Researcher: A tyrosine sits where a strand of the target pairs with the starting binder. The target is a DUF4258 domain-containing protein from Paenibacillaceae.

Target sequence: MRKDGVSINQLEREAILKFVDGNFTFTQECLSGMLKQGLSRANVMESLANGDIAEYVLDGNKNRILVKSRMKFHGRSVLVTLQLKSREIIVTQFEDSYAPPIDSGSKIDILKNLKKYA

Starting binder: MRVTRIRPDDEFDQLELVDDRGREFIVIVAVIDGRVVLHLANPDVTPRERRDALRAARAIVRLMRRLRAQ

The two are predicted to dock like this:
């Protein structure tokens, strides 16, 4: 067993399952939030079908994937949160409303620091 | 120490880690000139914390690269 708490093979399989087996159910909280934000089920399905994985959240039995839409809805990108084991769509929100727990800082500064160590 | 989040990007990946006491760490990973470069972004970490964070990050990076080499 890996001491790091997650297997990469498991992470890759969960990502692949998102793209191959798309039979997910919306939670009531997700539907309520979509209504308040003017987002339809069609907007979410477009985001999942054609979007990119923005984030993997490793949380034991509650592993989640955040998918970022490529299309804009109301001029904004959408994030859709999938909970993999339960096969639920649990959050749908505009990306600009999402505050990740840790700020990575300026992309320009990050790349500058990385090249310094290359 | 364990990886809790992976945030891919066009030019680098950001890995978020947490230790047994709940302290959070960030490791930035990129391939520059064919080399994997890891940067622990936290200031003021102990040598043990640095070693453990980079070890955990390298393990995930190594496995991800192996899986994508098909």
């Amino acid at each position: 067993m890996r001491k790091d708490g997650v297997s990469i093979n498991q992470l890759e399989r969960e990502a692949i399952l998102k793209f191959v087996d798309g039979n997910f159910t919306f939670t009531q909280e997700c539907l309520s939030g979509m209504l308040k934000q003017g987002l339809s089920r069609a907007n979410v399905m477009e985001s999942l079908a054609n979007g990119d994985i923005a984030e993997y959240v490793l949380d034991g039995n509650k592993n989640r994937i955040l998918v970022k839409s490529r299309m804009k809805f109301h001029g904004r990108s959408v994030l859709v949160t999938l909970q993999l084991k339960s096969r639920e769509i649990i959050v749908t929100q505009f990306e600009d409303s999402y505050a990740p727990p840790i700020d990575s800082g300026s992309k320009i500064d990050i790349l500058k620091n990385l090249k310094k160590y290359a | 120490m364990r990886v809790t989040r992976i945030r891919p990007d066009d030019e680098f990946d950001q890995l978020e880690l947490v230790d047994d006491r709940g302290r959070e760490f960030i490791v930035i990973v990129a391939v520059i000139d064919g080399r994997v470069v890891l940067h622990l972004a936290n200031p003021d970490v102990t040598p043990r914390e640095r070693r453990d964070a980079l070890r955990a990050a390298r393990a995930i990076v190594r496995l991800m690269r192996r899986l994508r080499a098909q």

How do they fit together?

Modeller: The binder's first strand hydrogen-bonds to the backbone of that tyrosine, Tyr56, and of target Leu58. Its sheet and a loop cover the target's C-terminal helix, while its own helix meets the target's N-terminal segment. All structures and binding outcomes here are computed, and none has been measured. Each round is compared with the reference, the best design so far.

Researcher: Take Ile60→Ala, in the binder's helix. The isoleucine only grazes target Val6 and Ile8.

Modeller: Predicted binding is essentially unchanged, so the reference stays. Ala60 makes no lasting contact, while binder His39 picks up target Asn113 and Tyr117. The isoleucine apparently contributes little in this pose.

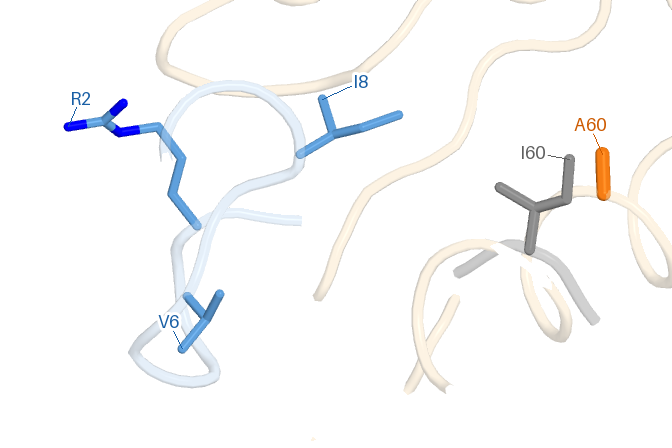
Ile60→Ala near target Val6 and Ile8, with the old side chain gray, the new one orange and target residues blue. Here and below, any dashes link polar atoms that lie close in one sampled model; a bond that most other predictions lack is treated as absent in the text.

Researcher: Binder Phe12, in a loop, rests against Lys107, Ile110 and Leu111 of the target helix. What does Phe12→Trp do?

Modeller: Predicted affinity decreases sharply, and the mutation is dropped. The binder can no longer be placed reliably. Tryptophan's larger ring system may not fit a surface that accommodates phenylalanine.

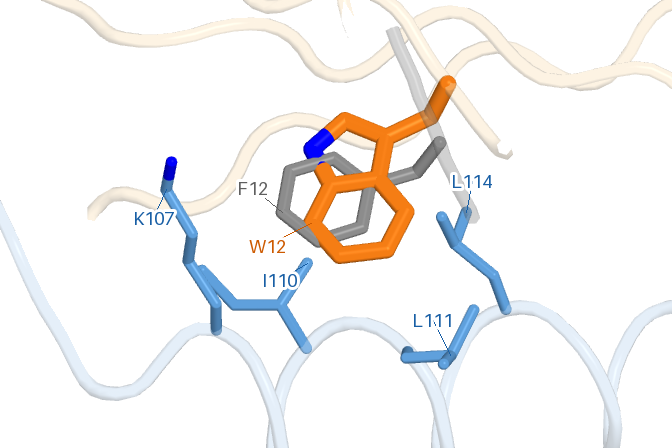
Phe12→Trp beside target Lys107, Ile110, Leu111 and Leu114.

Researcher: What about Ile6→Met with Ala30→Tyr? On the binder's first strand, Ile6 touches target Tyr56 and pairs with its backbone; on the third, Ala30 brushes target Leu114.

Modeller: The pair is far inferior by the score and is discarded, with no dependable pose to inspect. Methionine gives up strand-favoring branching, and tyrosine could crowd the target helix, but their effects cannot be separated.

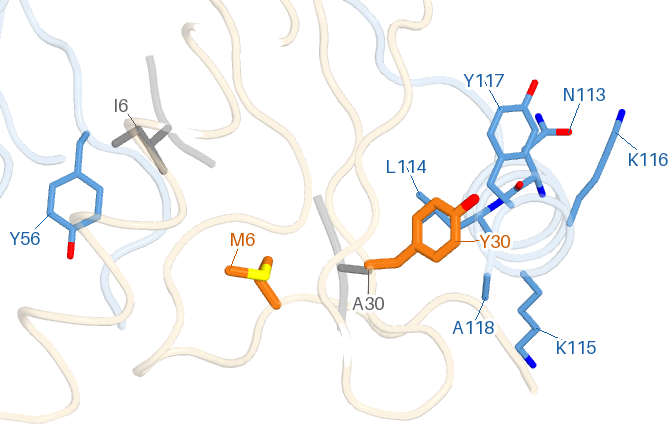
Ile6→Met and Ala30→Tyr laid onto the reference pose, with target Tyr56 and residues Asn113 to Ala118.

Researcher: Now Pro8→Asp with Glu24→Tyr, both in binder strands. Pro8 lies against target Ala54 and Tyr56, and Glu24 against target Ile102.

Modeller: Predicted binding is much weaker and the docking becomes uncertain, so neither is kept. Aspartate would bring charge to a largely nonpolar spot, while tyrosine adds bulk. Either or both could be responsible.

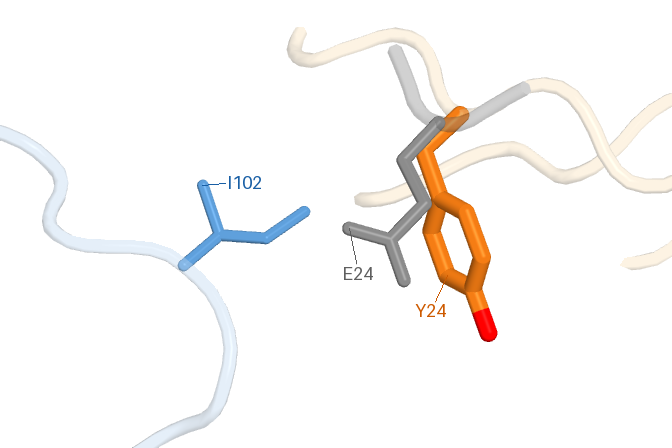
Glu24→Tyr laid onto the reference pose beside target Ile102.

Researcher: Met1→Asn alters the binder's first residue, which has no persistent contact with the target. Does it matter?

Modeller: Predicted affinity decreases steeply, with no well-defined complex, and Met1 stays. The contacts do not explain this result.

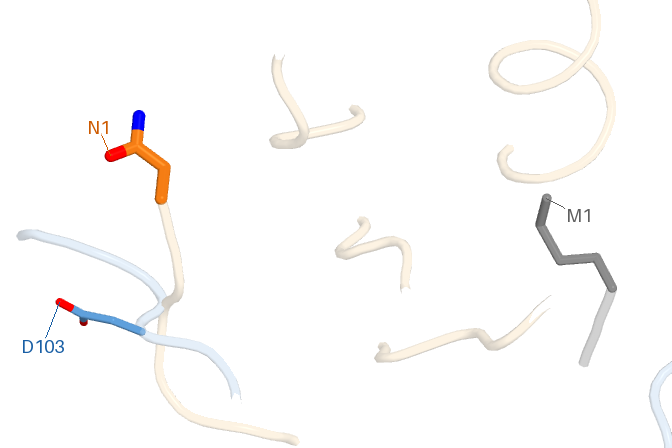
Met1→Asn laid onto the reference pose near target Asp103.

Researcher: Further along, Val3 in the binder's first strand leans on target Leu58. How does Val3→Gly fare?

Modeller: It is far inferior by the score, so valine remains. No trustworthy arrangement emerges. Glycine removes the side chain that meets Leu58 and probably loosens the strand, right beside binder Thr4, which pairs with that leucine's backbone.

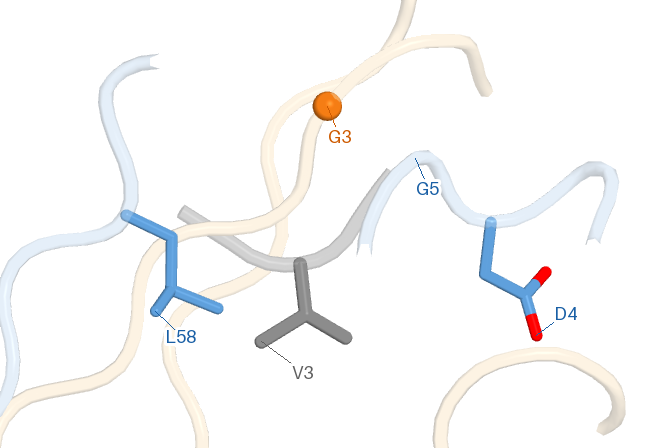
Val3→Gly laid onto the reference pose, with target Asp4, Gly5 and Leu58.

Researcher: And Ala56→Arg in the binder's helix, where alanine has no regular partner on the target?

Modeller: Predicted binding is weaker, and the reference stands. Arginine finds no regular partner either, although binder His39 gains target Tyr117. The contacts offer no clear cause for the decline.

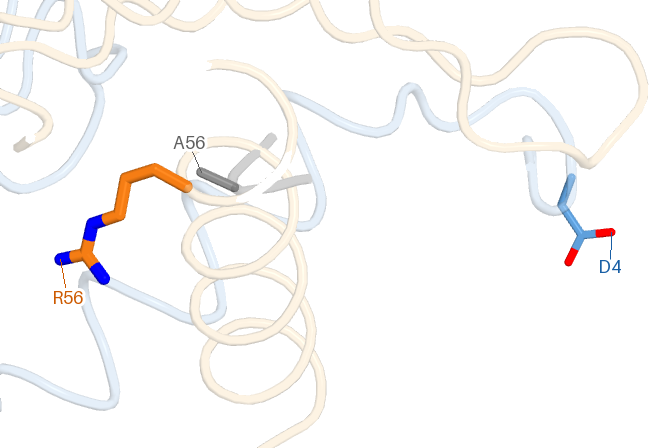
Ala56→Arg near target Asp4.

Researcher: Binder Asp9, in the loop after the first strand, forms a salt bridge with target Lys107. What happens with Asp9→Pro?

Modeller: There is a large decrease in predicted affinity, and aspartate is retained. The binding geometry is left unresolved. Proline cannot form the salt bridge, and its constrained backbone might also distort the loop carrying Phe12.

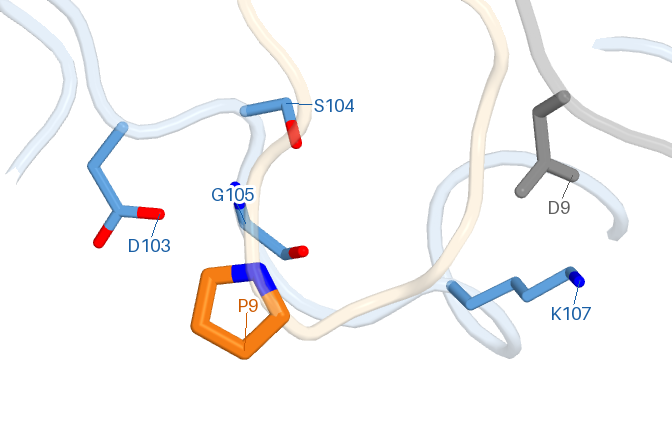
Asp9→Pro laid onto the reference pose, with target Asp103, Ser104, Gly105 and Lys107.

Researcher: Ile28, on the binder's third strand, contacts target Ile110 and Leu114. What of Ile28→Phe?

Modeller: Predicted binding is stronger, and this becomes the reference. Phe28 keeps the same partners, while binder Ala30 now settles against target Leu114 and binder His39 against target Asn113. A broad, flat ring probably covers this hydrophobic face of the helix more fully.

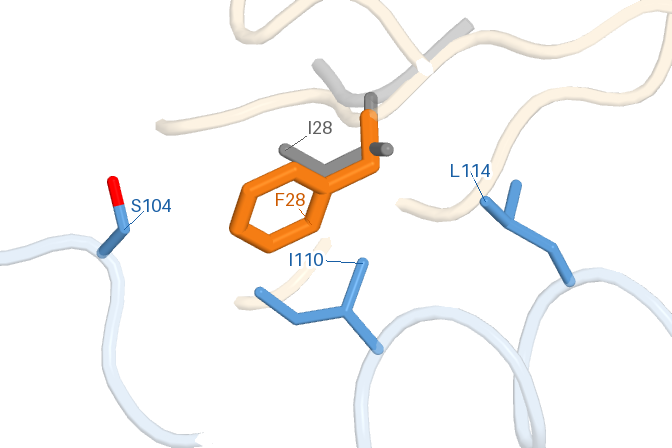
Ile28→Phe with target Ser104, Ile110 and Leu114.

Researcher: Consider Pro8→Leu. In the current reference, this proline at the end of the binder's first strand touches target Tyr56.

Modeller: Predicted affinity increases, so Leu8 is carried forward. It contacts target Ile53, Ala54 and Tyr56 and makes a backbone hydrogen bond with Ala54. Leucine has the amide hydrogen that proline lacks, so the likely benefit is longer strand pairing along with nonpolar packing. Elsewhere, binder Glu11 gains a salt bridge to target Lys107, and binder Gln14 loses its contact with target Ser104.

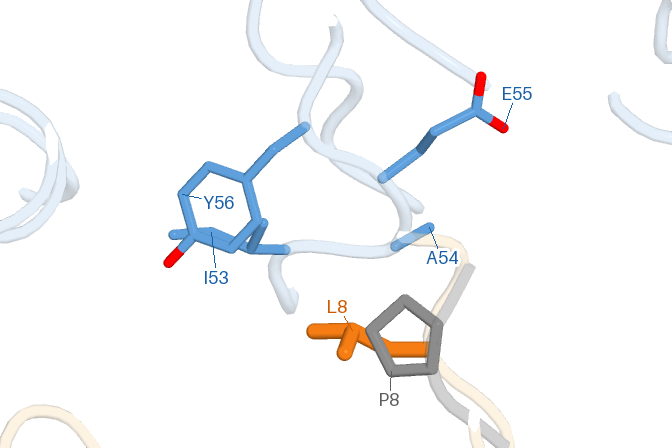
Pro8→Leu along target Ile53, Ala54, Glu55 and Tyr56.

Researcher: In the binder's helix, Met64 now touches target Tyr56, and Leu67 touches target Glu12. How do Met64→Val and Leu67→Met do together?

Modeller: They are superior by the score, and both enter the reference. Val64 and Met67 meet target Leu11, with Met67 also reaching target Glu14. Binder Ile60 gains target Ile8 and binder Leu63 gains target Ser7, though binder Val37 leaves target Tyr117. The helix seems to seat better around Leu11, but neither mutation can take the credit alone.

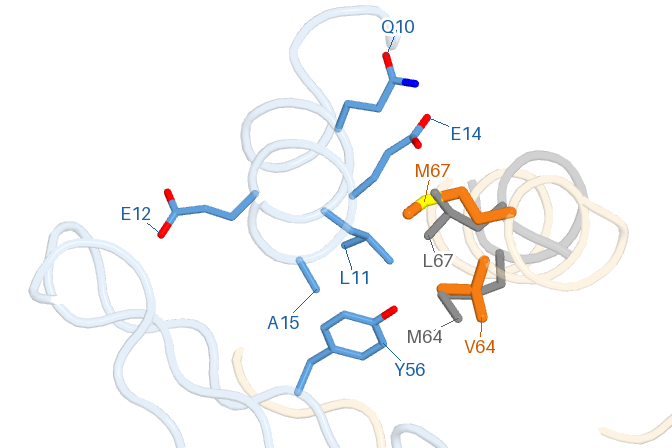
Met64→Val and Leu67→Met with target Gln10, Leu11, Glu12, Glu14 and Tyr56.

Researcher: What about Leu8→Phe? Binder Leu8 currently sits against target Ala54 and hydrogen-bonds to its backbone.

Modeller: Predicted binding is weaker, so leucine stays. Phe8 preserves the hydrogen bond and touches target Ile53, Ala54 and Tyr56, but the pose moves. Binder Val37 regains target Tyr117, while binder Ile60 loses target Ile8 and binder Leu63 loses target Ser7 and Leu11. The ring may gain local packing at the expense of the helix's fit.

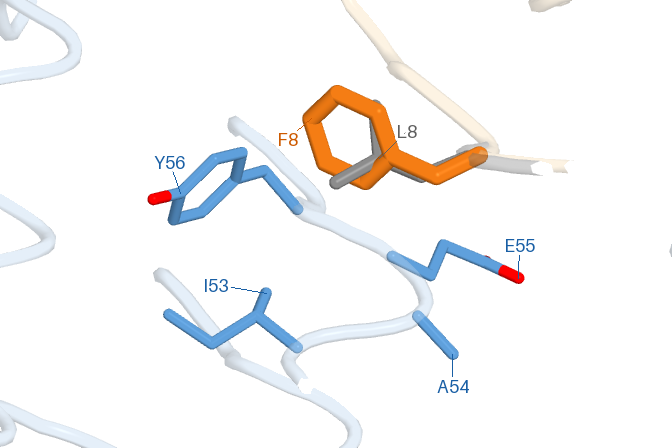
Leu8→Phe along target Ile53, Ala54, Glu55 and Tyr56.

Researcher: Leu63 in the binder's helix lies against target Ser7, Gln10 and Leu11. What does Leu63→Ala give?

Modeller: Predicted affinity decreases, and the mutation is set aside. Ala63 touches only target Ile8, and binder Met67 trades target Leu11 for Tyr56. Binder Ala30 and Val37 gain contacts on the target helix, evidently without compensating. Leucine's reach probably helps hold the cluster around Leu11 together.

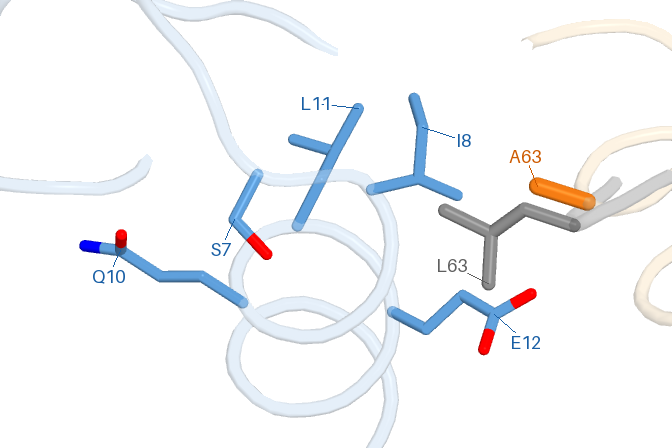
Leu63→Ala with target Ser7, Ile8, Gln10, Leu11 and Glu12.

Researcher: Glu24, on the binder's third strand, now only skims target Ile102. And Glu24→Leu?

Modeller: It is much inferior by the score, with no credible placement, so glutamate stays. So faint a contact does not explain the loss. The earlier tyrosine variant also replaced this charge, which might matter, but it carried another mutation too.

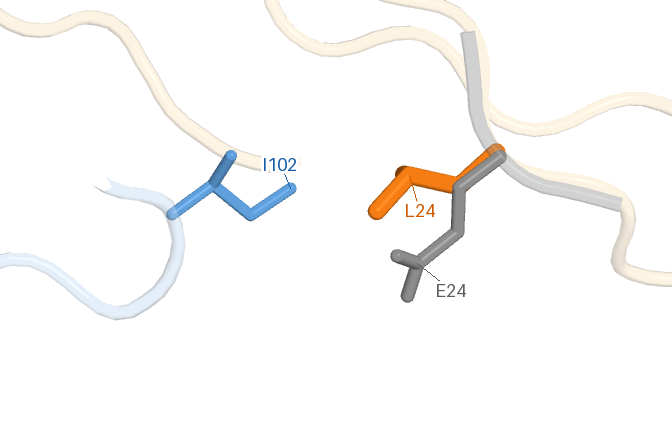
Glu24→Leu laid onto the reference pose beside target Ile102.

Researcher: Met67, near the end of the binder's helix, contacts target Leu11 and Glu14. How does Met67→Gln compare?

Modeller: Predicted binding is far weaker, and methionine is kept. Gln67 has no stable contact and the binder shifts. Binder Arg5 loses its hydrogen bond to target Tyr98, while binder Ile26 and Leu63 part from target Ile102 and Ser7, respectively. Glutamine is similar in length, so its polar amide is the likely mismatch with Leu11.

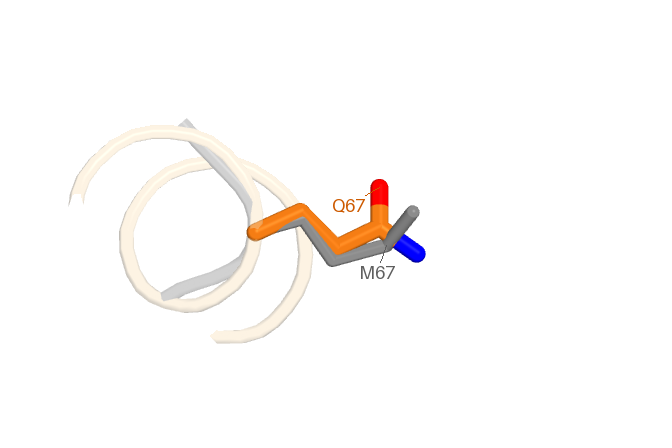
Met67→Gln with the old binder laid onto the new pose, where no target residue is close enough to draw.

Researcher: Binder Phe28 covers target Ile110 and Leu114 from the third strand. What happens with Phe28→Met?

Modeller: Predicted affinity decreases, leaving Phe28 in place. Met28 keeps both partners and adds target Ser104, and binder Ala30 gains target Leu114. Since isoleucine and methionine both trail phenylalanine, the rigid ring's shape seems to matter beyond simply being hydrophobic.

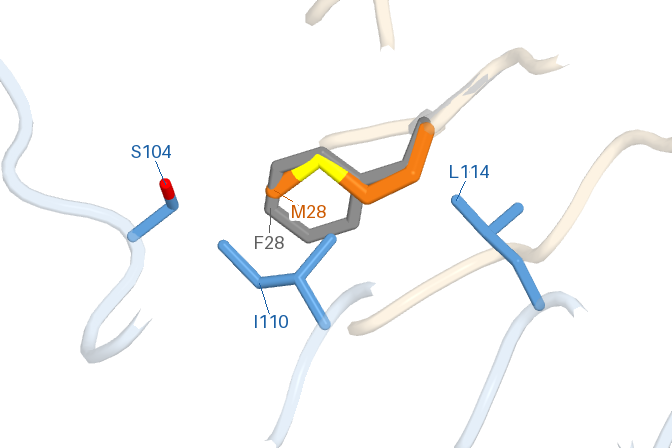
Phe28→Met with target Ser104, Ile110 and Leu114.

Researcher: Arg35, on the binder's fourth strand, just reaches target Ala118. What about Arg35→Tyr?

Modeller: Predicted binding is about the same, so the reference is unchanged. Tyr35 makes no sustained contact, which suggests this position lies outside the working interface.

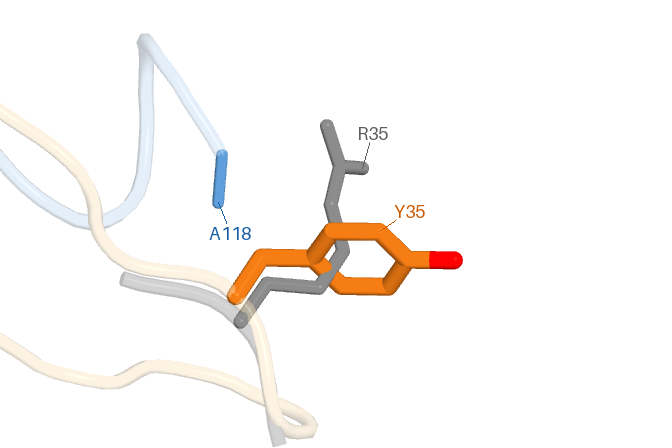
Arg35→Tyr near target Ala118.

Researcher: Which design is best overall?

Modeller: The one carrying Pro8→Leu, Ile28→Phe, Met64→Val and Leu67→Met. Its predicted binding is far stronger than the starting binder's, and its interface is modelled with confidence.

Final binder: MRVTRIRLDDEFDQLELVDDRGREFIVFVAVIDGRVVLHLANPDVTPRERRDALRAARAIVRLVRRMRAQ

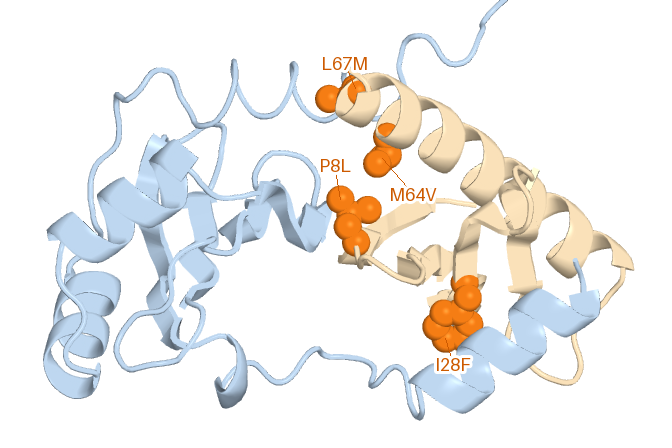
The final complex, with the target pale blue, the binder pale orange and side chains that differ from the start as orange spheres.

Researcher: What does this target want from a binder?

Modeller: The predictions favor a strand paired with the backbone of target Ala54, Tyr56 and Leu58. It carries nonpolar binder Val3, Ile6 and Leu8, with leucine preferred to proline or phenylalanine at position 8. Binder Arg5 adds a salt bridge to target Glu55 and a hydrogen bond to target Tyr98, though it is never varied.

On the target helix, they favor hydrophobic cover for Ile110, Leu111 and Leu114, with phenylalanine at binder positions 12 and 28, supported by Ile32, Val37 and His39. Binder Asp9 supplies an acidic partner for target Lys107. Around target Leu11, they favor the nonpolar binder group of Leu63, Val64 and Met67.

In the binder, the predictions argue against glycine at 3, proline at 9, tryptophan at 12, alanine at 63 and glutamine at 67. They also disfavor asparagine at 1, leucine at 24 and arginine at 56, for reasons the contacts leave open.